# Reading a nanobody interface with an Alteromonadales acetyltransferase

Target, an acetyltransferase from Alteromonadales: MSFTKHYQAPNITDFMAIRNKVGWQNPAQSVVAKSLENSLFHICIEIDNTLVGYGRVVGDGAMYFYLLDIVVDPDFQSAGIGKSLMQEIERYLSKQITPGATVGLLAAHGKEAFYQQFGYQPRTGEPLGLGMCKFI

Starting nanobody: QVKLEESGGGLVQAGGSLRLSCAASGSIDNIDISGWFRQAPGKEREFVADIDYDDDFIYYADSVKGRFTIYRDNYKNTVYLQMNSLKPEDTAVYYCNALNLDEREEYWGQGTQVTVSS

Predicted starting complex, target first:
């Protein structure tokens, strides 16, 4: 299989569509547009002009980085696209990060081992507390 | 301890072709991905193409898809970039790149100049 990579924000309709396809809810399009606009880094993987993989980094560009929307079209889940997305994210981070920076994410259910391959550690409550989130 | 040696760069007229080669040596058994980046004067280094060795999936930048072809020869431990329909915008130093994911090691060649004249 042959794909393309690009590093611009995705088409907003395609972004919302791939999120829906994996069961994620979208807010209003204006909110999505604002969110995409405030990203530090985008990685898009396409085949035949169709978005099949996406990931992004948000944060302050210095101390705190957060990985978001790492998503692969379900029809391509076995294709290794997720690994390619993370490699591009890790390449970006390696250029931006100085010692003392924190990179975080919330893994989808059952995807913890995938992120551990790239050095991410689940917070177990010892010696540091668990991760915390609030859904509005 | 991976060494990457590029060859095949040069001067070519627009519409012409070149083939770049990147021979890998040293501790090559653990390379997971190999490919090409390029850097034009005054610009950041940009992705061109790579191959994932686990599934042989190939990725291209939008600007080169359909004109460039990446492939490898495992017998020679060499990755090739066939560049067709070259444009002046393709003028850059082309760098071979390899990743070892387990060791989180990234290796670069010294680069080879490609110049496309109008």
């Amino acid at each position: 299989m042959s794909f393309t990579k690009h590093y611009q924000a995705p088409n907003i309709t395609d972004f919302m569509a791939i999120r829906n396809k994996v069961g994620w809810q979208n807010p209003a399009q204006s909110v999505v547009a604002k969110s995409l606009e405030n990203s530090l880094f985008h990685i898009c993987i396409e085949i035949d002009n169709t978005l099949v993989g996406y990931g992004r980094v948000v944060g302050d560009g210095a101390m705190y980085f957060y990985l978001l929307d790492i998503v692969v079209d379900p029809d391509f889940q076995s294709a290794g696209i997720g690994k390619s997305l993370m490699q591009e994210i890790e390449r970006y981070l390696s250029k931006q990060i100085t010692p003392g920076a924190t990179v975080g994410l919330l893994a989808a259910h059952g995807k913890e081992a995938f992120y551990q391959q790239f050095g991410y550690q689940p917070r177990t409550g010892e010696p540091l507390g668990l991760g915390m989130c609030k859904f509005i | 301890q991976v060494k990457l040696e590029e060859s095949g760069g040069g001067l070519v007229q627009a519409g012409g072709s070149l083939r770049l080669s990147c021979a890998a040596s040293g501790s090559i058994d653990n390379i997971d991905i190999s490919g090409w980046f390029r850097q034009a004067p005054g610009k950041e280094r940009e992705f061109v193409a790579d191959i994932d060795y686990d599934d042989d999936f190939i990725y291209y930048a939008d600007s080169v898809k359909g004109r460039f072809t990446i492939y490898r020869d495992n017998y020679k431990n060499t990755v090739y970039l066939q560049m067709n329909s070259l444009k002046p915008e393709d003028t850059a130093v082309y760098y071979c790149n390899a990743l070892n994911l387990d060791e989180r090691e990234e290796y670069w060649g010294q680069g080879t100049q490609v110049t496309v004249s109008s």

The target site joins strand residues (Ser2 to His6, Ile45, Glu46) and nearby loops to a helical surface that includes Lys83, Gln87, Glu90, Arg91, Ser94, Lys95 and Phe118. Numbering runs sequentially along each chain, without an antibody scheme, and mutations are always in the nanobody. Every structure and every verdict on binding here is computed, not measured.

The starting nanobody is the first running best.

## I33T, F57L and Y59N

Problem: What happens when CDR1 position 33 and CDR2 positions 57 and 59 all shrink?

Solution: Predicted affinity falls sharply, and the mutant has no reliable docked structure. In the running best, Ile33 rests on target Gln87, Phe57 on target Met1 and Phe3, and Tyr59 on target Phe3, Lys5, Ile45 and Ser84. Lost packing is a plausible cause, but no single mutation can be blamed.

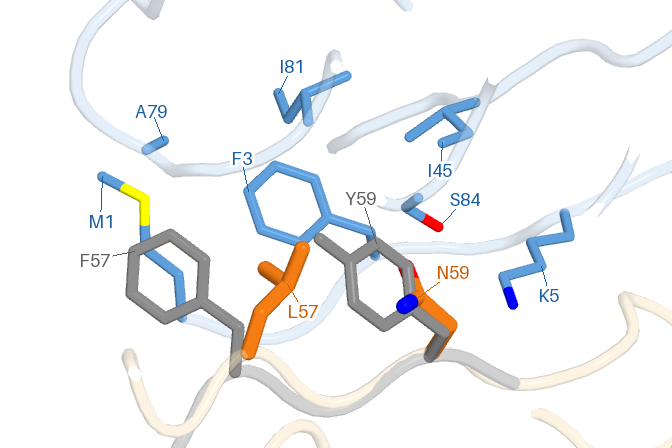
Y59N and F57L overlaid on the earlier pose near target Met1, Phe3, Lys5 and Ile45, with old side chains gray, new ones orange and target residues blue. In every panel, a dashed line is a polar contact in that particular model; only those that persist from model to model count as bonds in the text.

## I33F, D50P and Y59M

Problem: How do three nonpolar replacements in CDR1 and CDR2 fare?

Solution: They are predicted to weaken binding greatly, leaving the pose uncertain. Proline cannot reproduce the salt bridge from Asp50 to target Lys5, and methionine lacks Tyr59's flat ring. Either could matter, as could the larger Phe33.

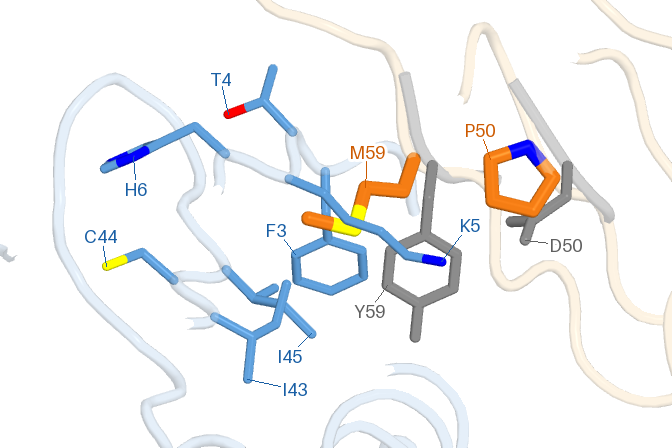
Y59M and D50P superimposed on the earlier pose, near target Phe3, Lys5 and Ile45.

## I33N, D50Y and D54E

Problem: What if Ile33 turns polar while two CDR2 aspartates change?

Solution: Predicted affinity drops steeply, with no dependable pose. Glu54 keeps the charge that pairs with target Lys83, but Tyr50 gives up the one facing target Lys5, and Asn33 offers target Gln87 less nonpolar surface. Their effects cannot be separated here.

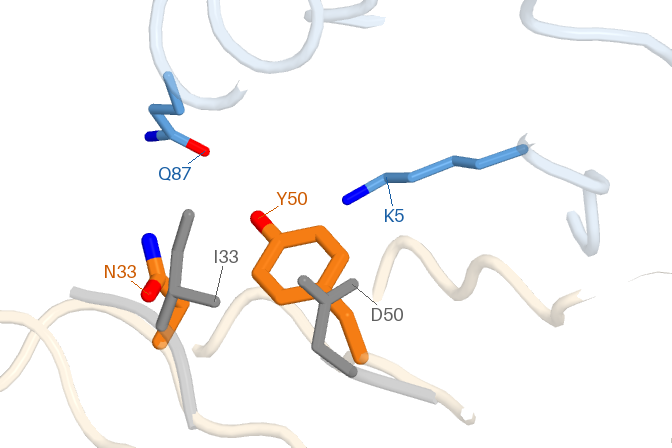
D50Y and I33N placed on the earlier pose beside target Lys5 and Gln87.

## N97F

Problem: What does an aromatic ring do at the base of CDR3?

Solution: It is predicted to weaken binding severely, and no convincing complex emerges. Asn97 only grazes target Arg91, so its contacts explain little. Phenylalanine may be too bulky or too nonpolar for this spot.

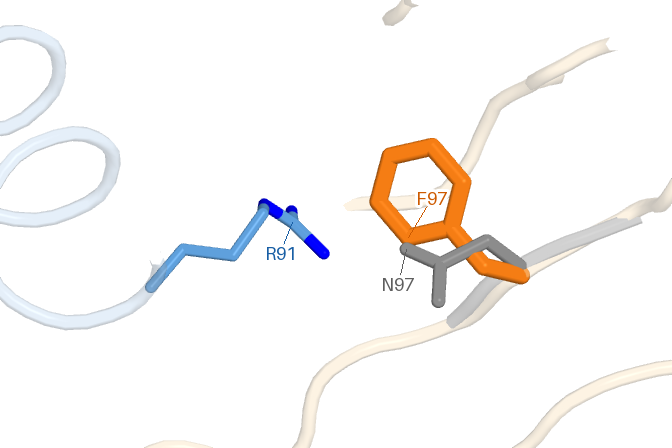
N97F overlaid on the earlier pose next to target Arg91.

## D54Y

Problem: Can tyrosine stand in for aspartate at CDR2 position 54?

Solution: Predicted affinity falls a long way, and the docking becomes uncertain. Asp54 forms a salt bridge with target Lys83, which a neutral ring cannot do. This lone mutation suggests that the charge matters, though added bulk may also contribute.

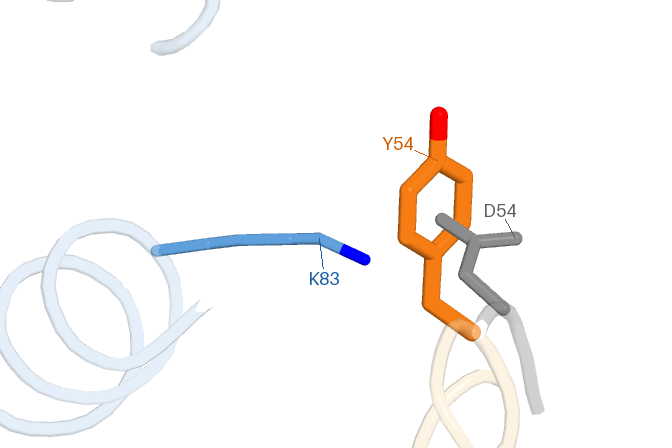
D54Y beside target Lys83.

## D50T, D55S and Y59V

Problem: How does CDR2 respond to three compact, uncharged residues?

Solution: Modelled binding is far weaker, without a trustworthy pose. Asp55 only brushes target Gly80, so the likelier costs are Asp50's bridge to target Lys5 and Tyr59's broad packing, although the mutant isolates neither.

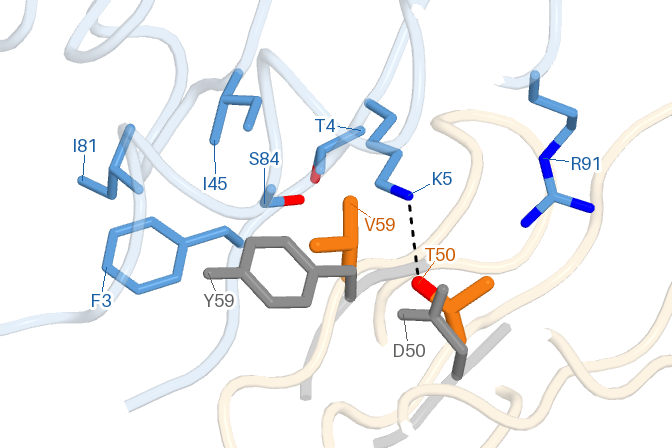
Y59V and D50T near target Phe3, Lys5, Ile45 and Ser84.

## L99I

Problem: What follows from moving the side-chain branch at CDR3 position 99?

Solution: Predicted affinity holds about level, and the running best keeps Leu99. Leucine lies against target Arg91, whereas isoleucine lies against target Gln87. Nanobody Phe57 adds packing on target Ser78 and Ile81, and Arg104 on target Phe118, with no clear benefit. Extra contacts need not mean a better design.

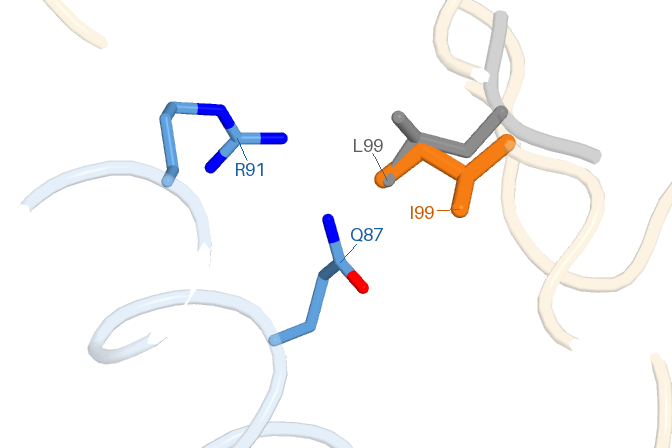
L99I with target Gln87 and Arg91.

## I33W, L101R and R104K

Problem: What comes of a large ring in CDR1 and two basic replacements in CDR3?

Solution: Together they are predicted to weaken binding markedly, and no pose is well supported. Ile33 and Leu101 both pack against target Gln87, while Arg104 hydrogen-bonds to the backbone of target Phe118. Crowding around that glutamine, or lysine's shorter reach, could be responsible.

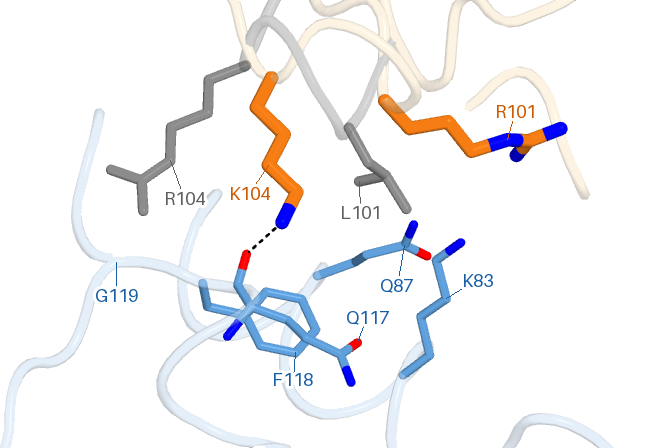
L101R and R104K near target Lys83, Gln87 and Phe118.

## N97L

Problem: How does leucine, close to asparagine in size, behave at position 97?

Solution: Predicted affinity plunges, and the complex cannot be placed with confidence. Since leucine and phenylalanine both do badly, size alone is an unlikely explanation. The polar amide of Asn97 may be needed beside target Arg91, or may support CDR3's shape.

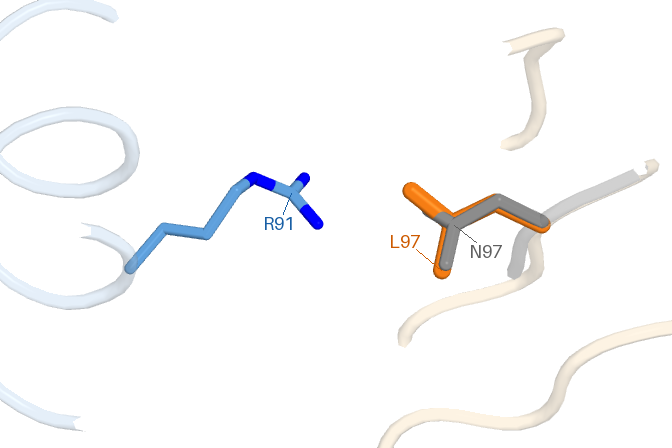
N97L superimposed on the earlier pose by target Arg91.

## L99W

Problem: What does the largest side chain do at CDR3 position 99?

Solution: Predicted affinity rises, and this mutant becomes the running best. Trp99 keeps leucine's packing on target Arg91 and extends to target Ser94. Elsewhere, Tyr59 gains a hydrogen bond to target Ser84, Arg104 packs on target Ser94, and Glu106 gains a salt bridge to target Lys95. The broad indole probably covers more of the helix than either leucine or isoleucine can.

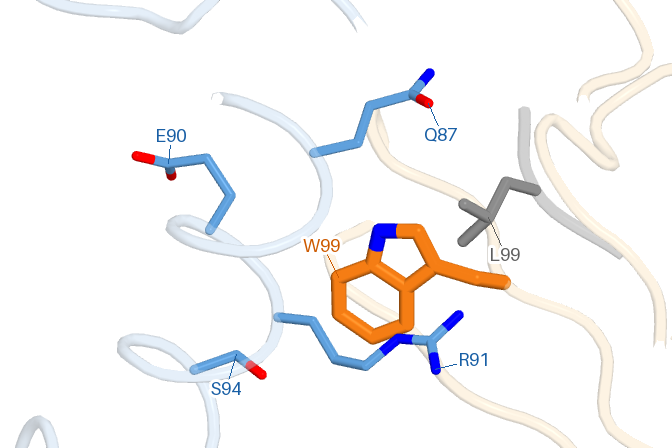
L99W among target Gln87, Glu90, Arg91 and Ser94.

## R104Y

Problem: With Trp99 in place, what if CDR3's Arg104 becomes tyrosine?

Solution: The mutation is predicted to weaken binding substantially. Tyr104 retains packing on target Ser94 and both packs against and hydrogen-bonds to target Glu90. Asp52 also gains a hydrogen bond to target Gln87.

However, target Arg91 loses its salt bridge with Glu106 and the hydrogen bond that Asn97 makes in the running best, and Phe57 leaves target Met1. These losses apparently outweigh the local gains.

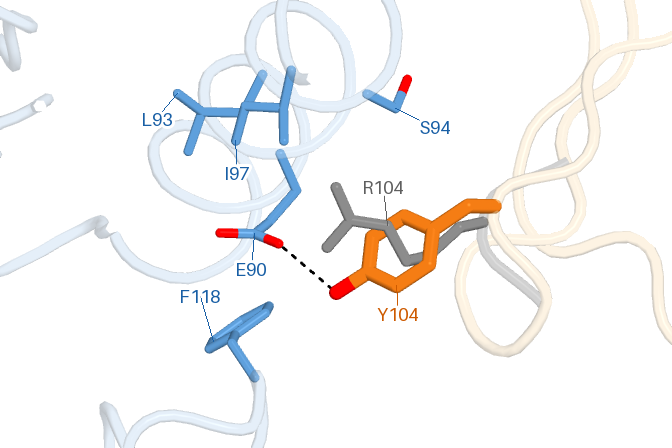
R104Y near target Glu90, Ser94 and Phe118.

## D50T, I58V and R104Y

Problem: How does Tyr104 fare alongside two CDR2 mutations?

Solution: Predicted affinity is far below the running best, and the pose is unresolved. R104Y is already costly alone. Thr50 also removes the charge facing target Lys5, while Val58 shortens a side chain that touches target Ser2. What each adds is unknown.

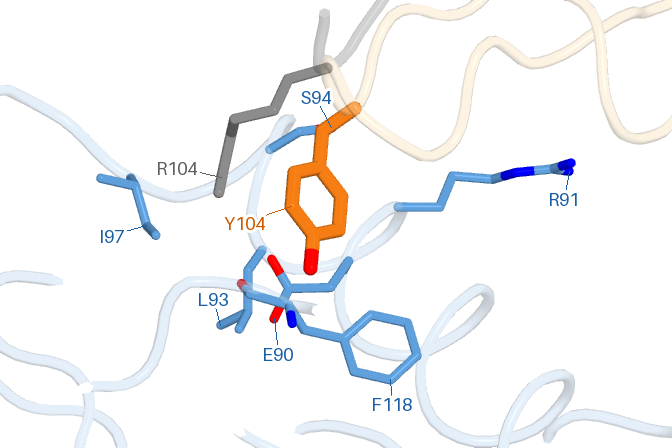
R104Y overlaid on the earlier pose near target Glu90, Arg91 and Ser94.

## I58L

Problem: What happens when CDR2's Ile58 is exchanged for its isomer?

Solution: Predicted affinity rises strongly, so Leu58 joins Trp99 in the running best. Both isomers pack on target Ser2 and make backbone hydrogen bonds with target Met1 and Phe3, so local contacts do not explain the gain. Farther away, Trp99 now hydrogen-bonds to target Gln87 and packs on target Glu90, perhaps because the nanobody settles a little differently.

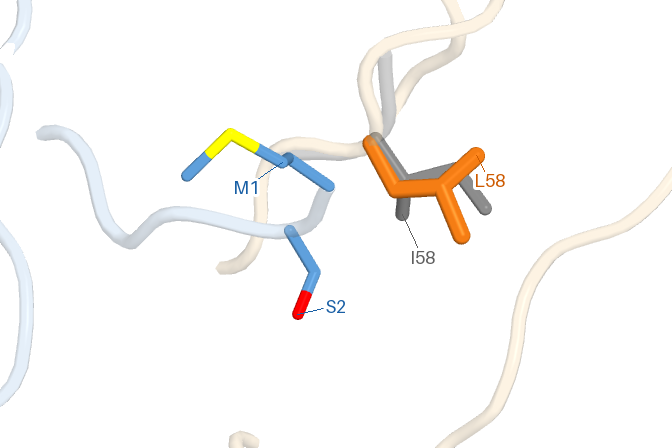
I58L beside target Met1 and Ser2.

## I33N, Y59E and W99L

Problem: What if positions 33 and 59 become more polar and position 99 returns to leucine?

Solution: Expected binding is much weaker, with no credible pose. The mutant gives up the indole lying along the target helix, puts a charge where Tyr59 meets nonpolar target Phe3 and Ile45, and alters the residue against target Gln87. All could contribute.

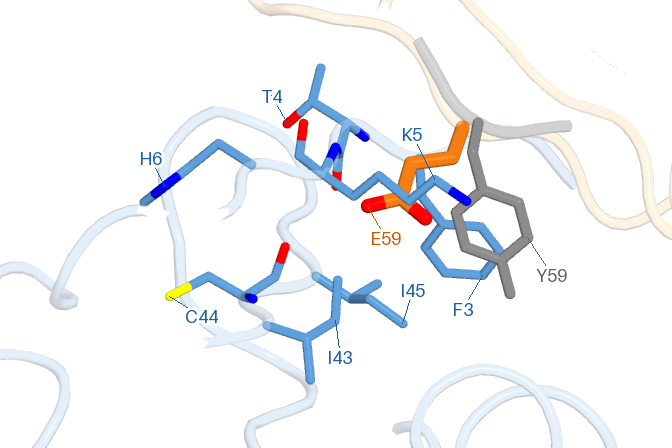
Y59E placed on the earlier pose near target Phe3, Lys5 and Ile45.

## I33L

Problem: What does an isoleucine-to-leucine swap do in CDR1?

Solution: Here it is predicted to weaken binding, and Ile33 stays. Leu33 still packs on target Gln87. Asp32 gains links to target Lys83 and Gln87, and Phe37 meets target Arg91. Against that, Asp52 and Asp62 lose hydrogen bonds to target Ser84 and Thr4, respectively, and Phe57 leaves target Gly80. Branching at position 33 may influence how the whole nanobody sits.

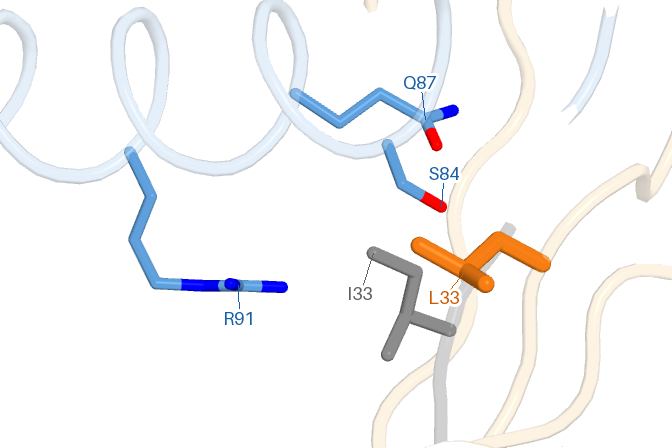
I33L near target Ser84, Gln87 and Arg91.

## D54E

Problem: Does lengthening the acid at CDR2 position 54 matter?

Solution: Predicted affinity is essentially unchanged, and Asp54 is retained. Glutamate keeps both the packing and the salt bridge with target Lys83, although Tyr59 stops packing on target Ser84. Set beside D54Y, this suggests that charge matters more here than exact length.

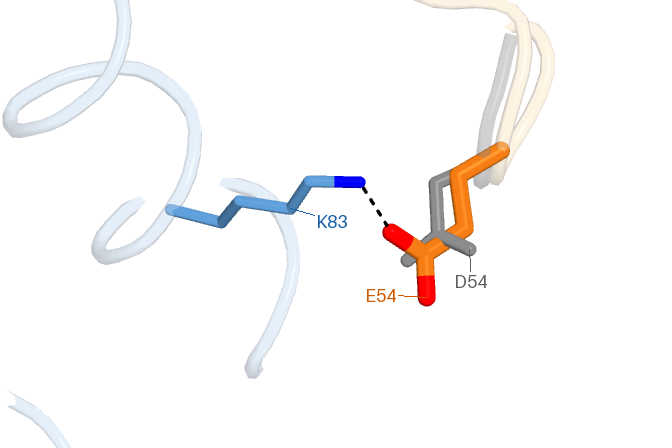
D54E with target Lys83.

## D56G, F57I and E106D

Problem: What results from trimming two CDR2 residues and a CDR3 acid?

Solution: The combination is predicted to strengthen binding, and all three mutations enter the running best. Gly56 drops Asp56's faint touch on target Met1. Ile57 also leaves that methionine but stays on target Phe3 and Gly80. Asp106 preserves the salt bridges to target Arg91 and Lys95, while Asp52 loses its hydrogen bond to target Ser84.

These contacts do not account for the gain. Glycine might ease the CDR2 turn, but no mutation can be credited individually.

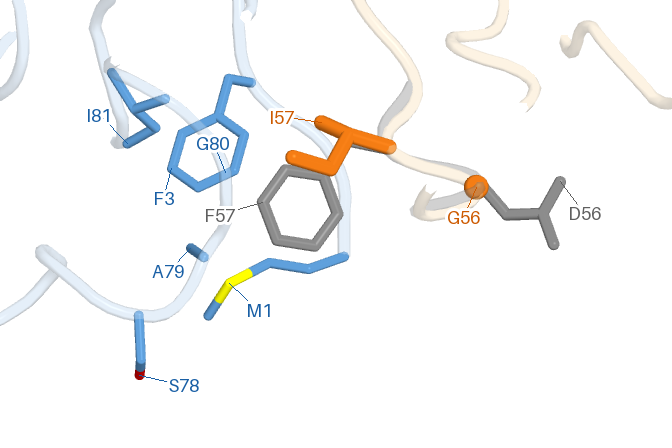
F57I and D56G near target Met1, Phe3 and Gly80.

## D50S

Problem: What does a small, neutral serine do at CDR2 position 50?

Solution: Predicted affinity falls drastically, and no firm pose remains. Asp50 lies near the like-charged target Glu88, so neutralizing it could relieve repulsion, but it also bridges to target Lys5. That attraction seems to matter more, consistent with the poor showing of mutants carrying proline, tyrosine or threonine here.

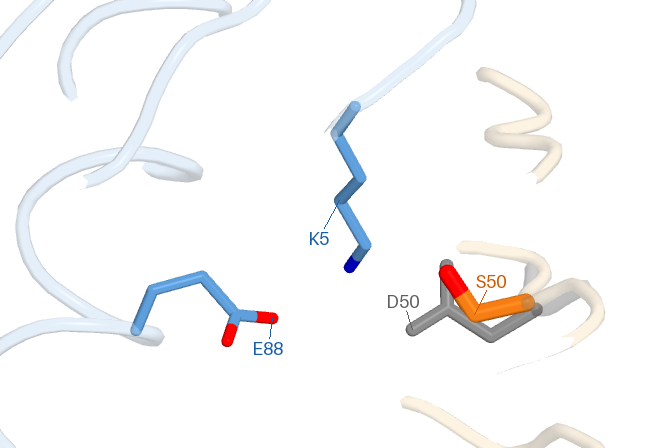
D50S superimposed on the earlier pose with target Lys5 and Glu88.

## What this target wants from a binder

The best design carries D56G, F57I, I58L, L99W and E106D. It has a confidently modelled interface and much higher predicted affinity than the start.

Final nanobody: QVKLEESGGGLVQAGGSLRLSCAASGSIDNIDISGWFRQAPGKEREFVADIDYDDGILYYADSVKGRFTIYRDNYKNTVYLQMNSLKPEDTAVYYCNAWNLDEREDYWGQGTQVTVSS

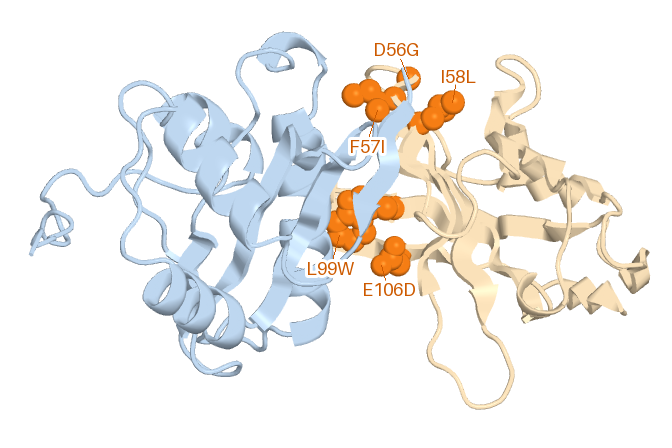
The final complex, with the target pale blue, the nanobody pale orange and side chains that differ from the start as orange spheres.

Along the target's N-terminal strand, the predictions favor backbone pairing through nanobody Leu58 and Tyr60, with Tyr59 spread over target Phe3, Lys5 and Ile45. Every mutant lacking Tyr59 fares badly, though always with other mutations present. Isoleucine serves at position 57, in the company of Gly56 and Asp106.

Around the target's basic residues, the models favor acids: Asp50 for Lys5, aspartate or glutamate at position 54 for Lys83, and either acid at position 106 for Arg91 and Lys95.

On the helix, they favor a broad Trp99, polar Asn97 beside target Arg91, and Ile33 against target Gln87, where Leu101 also packs. Arg104 completes the patch, bridging to target Glu90 and hydrogen-bonding to the backbone of target Phe118.

The predictions argue against removing the charge at position 50 or 54, making position 97 hydrophobic, and placing tyrosine at position 104 or leucine at position 33. They also caution against judging a mutation by its own new contacts, which can come with losses elsewhere in the interface.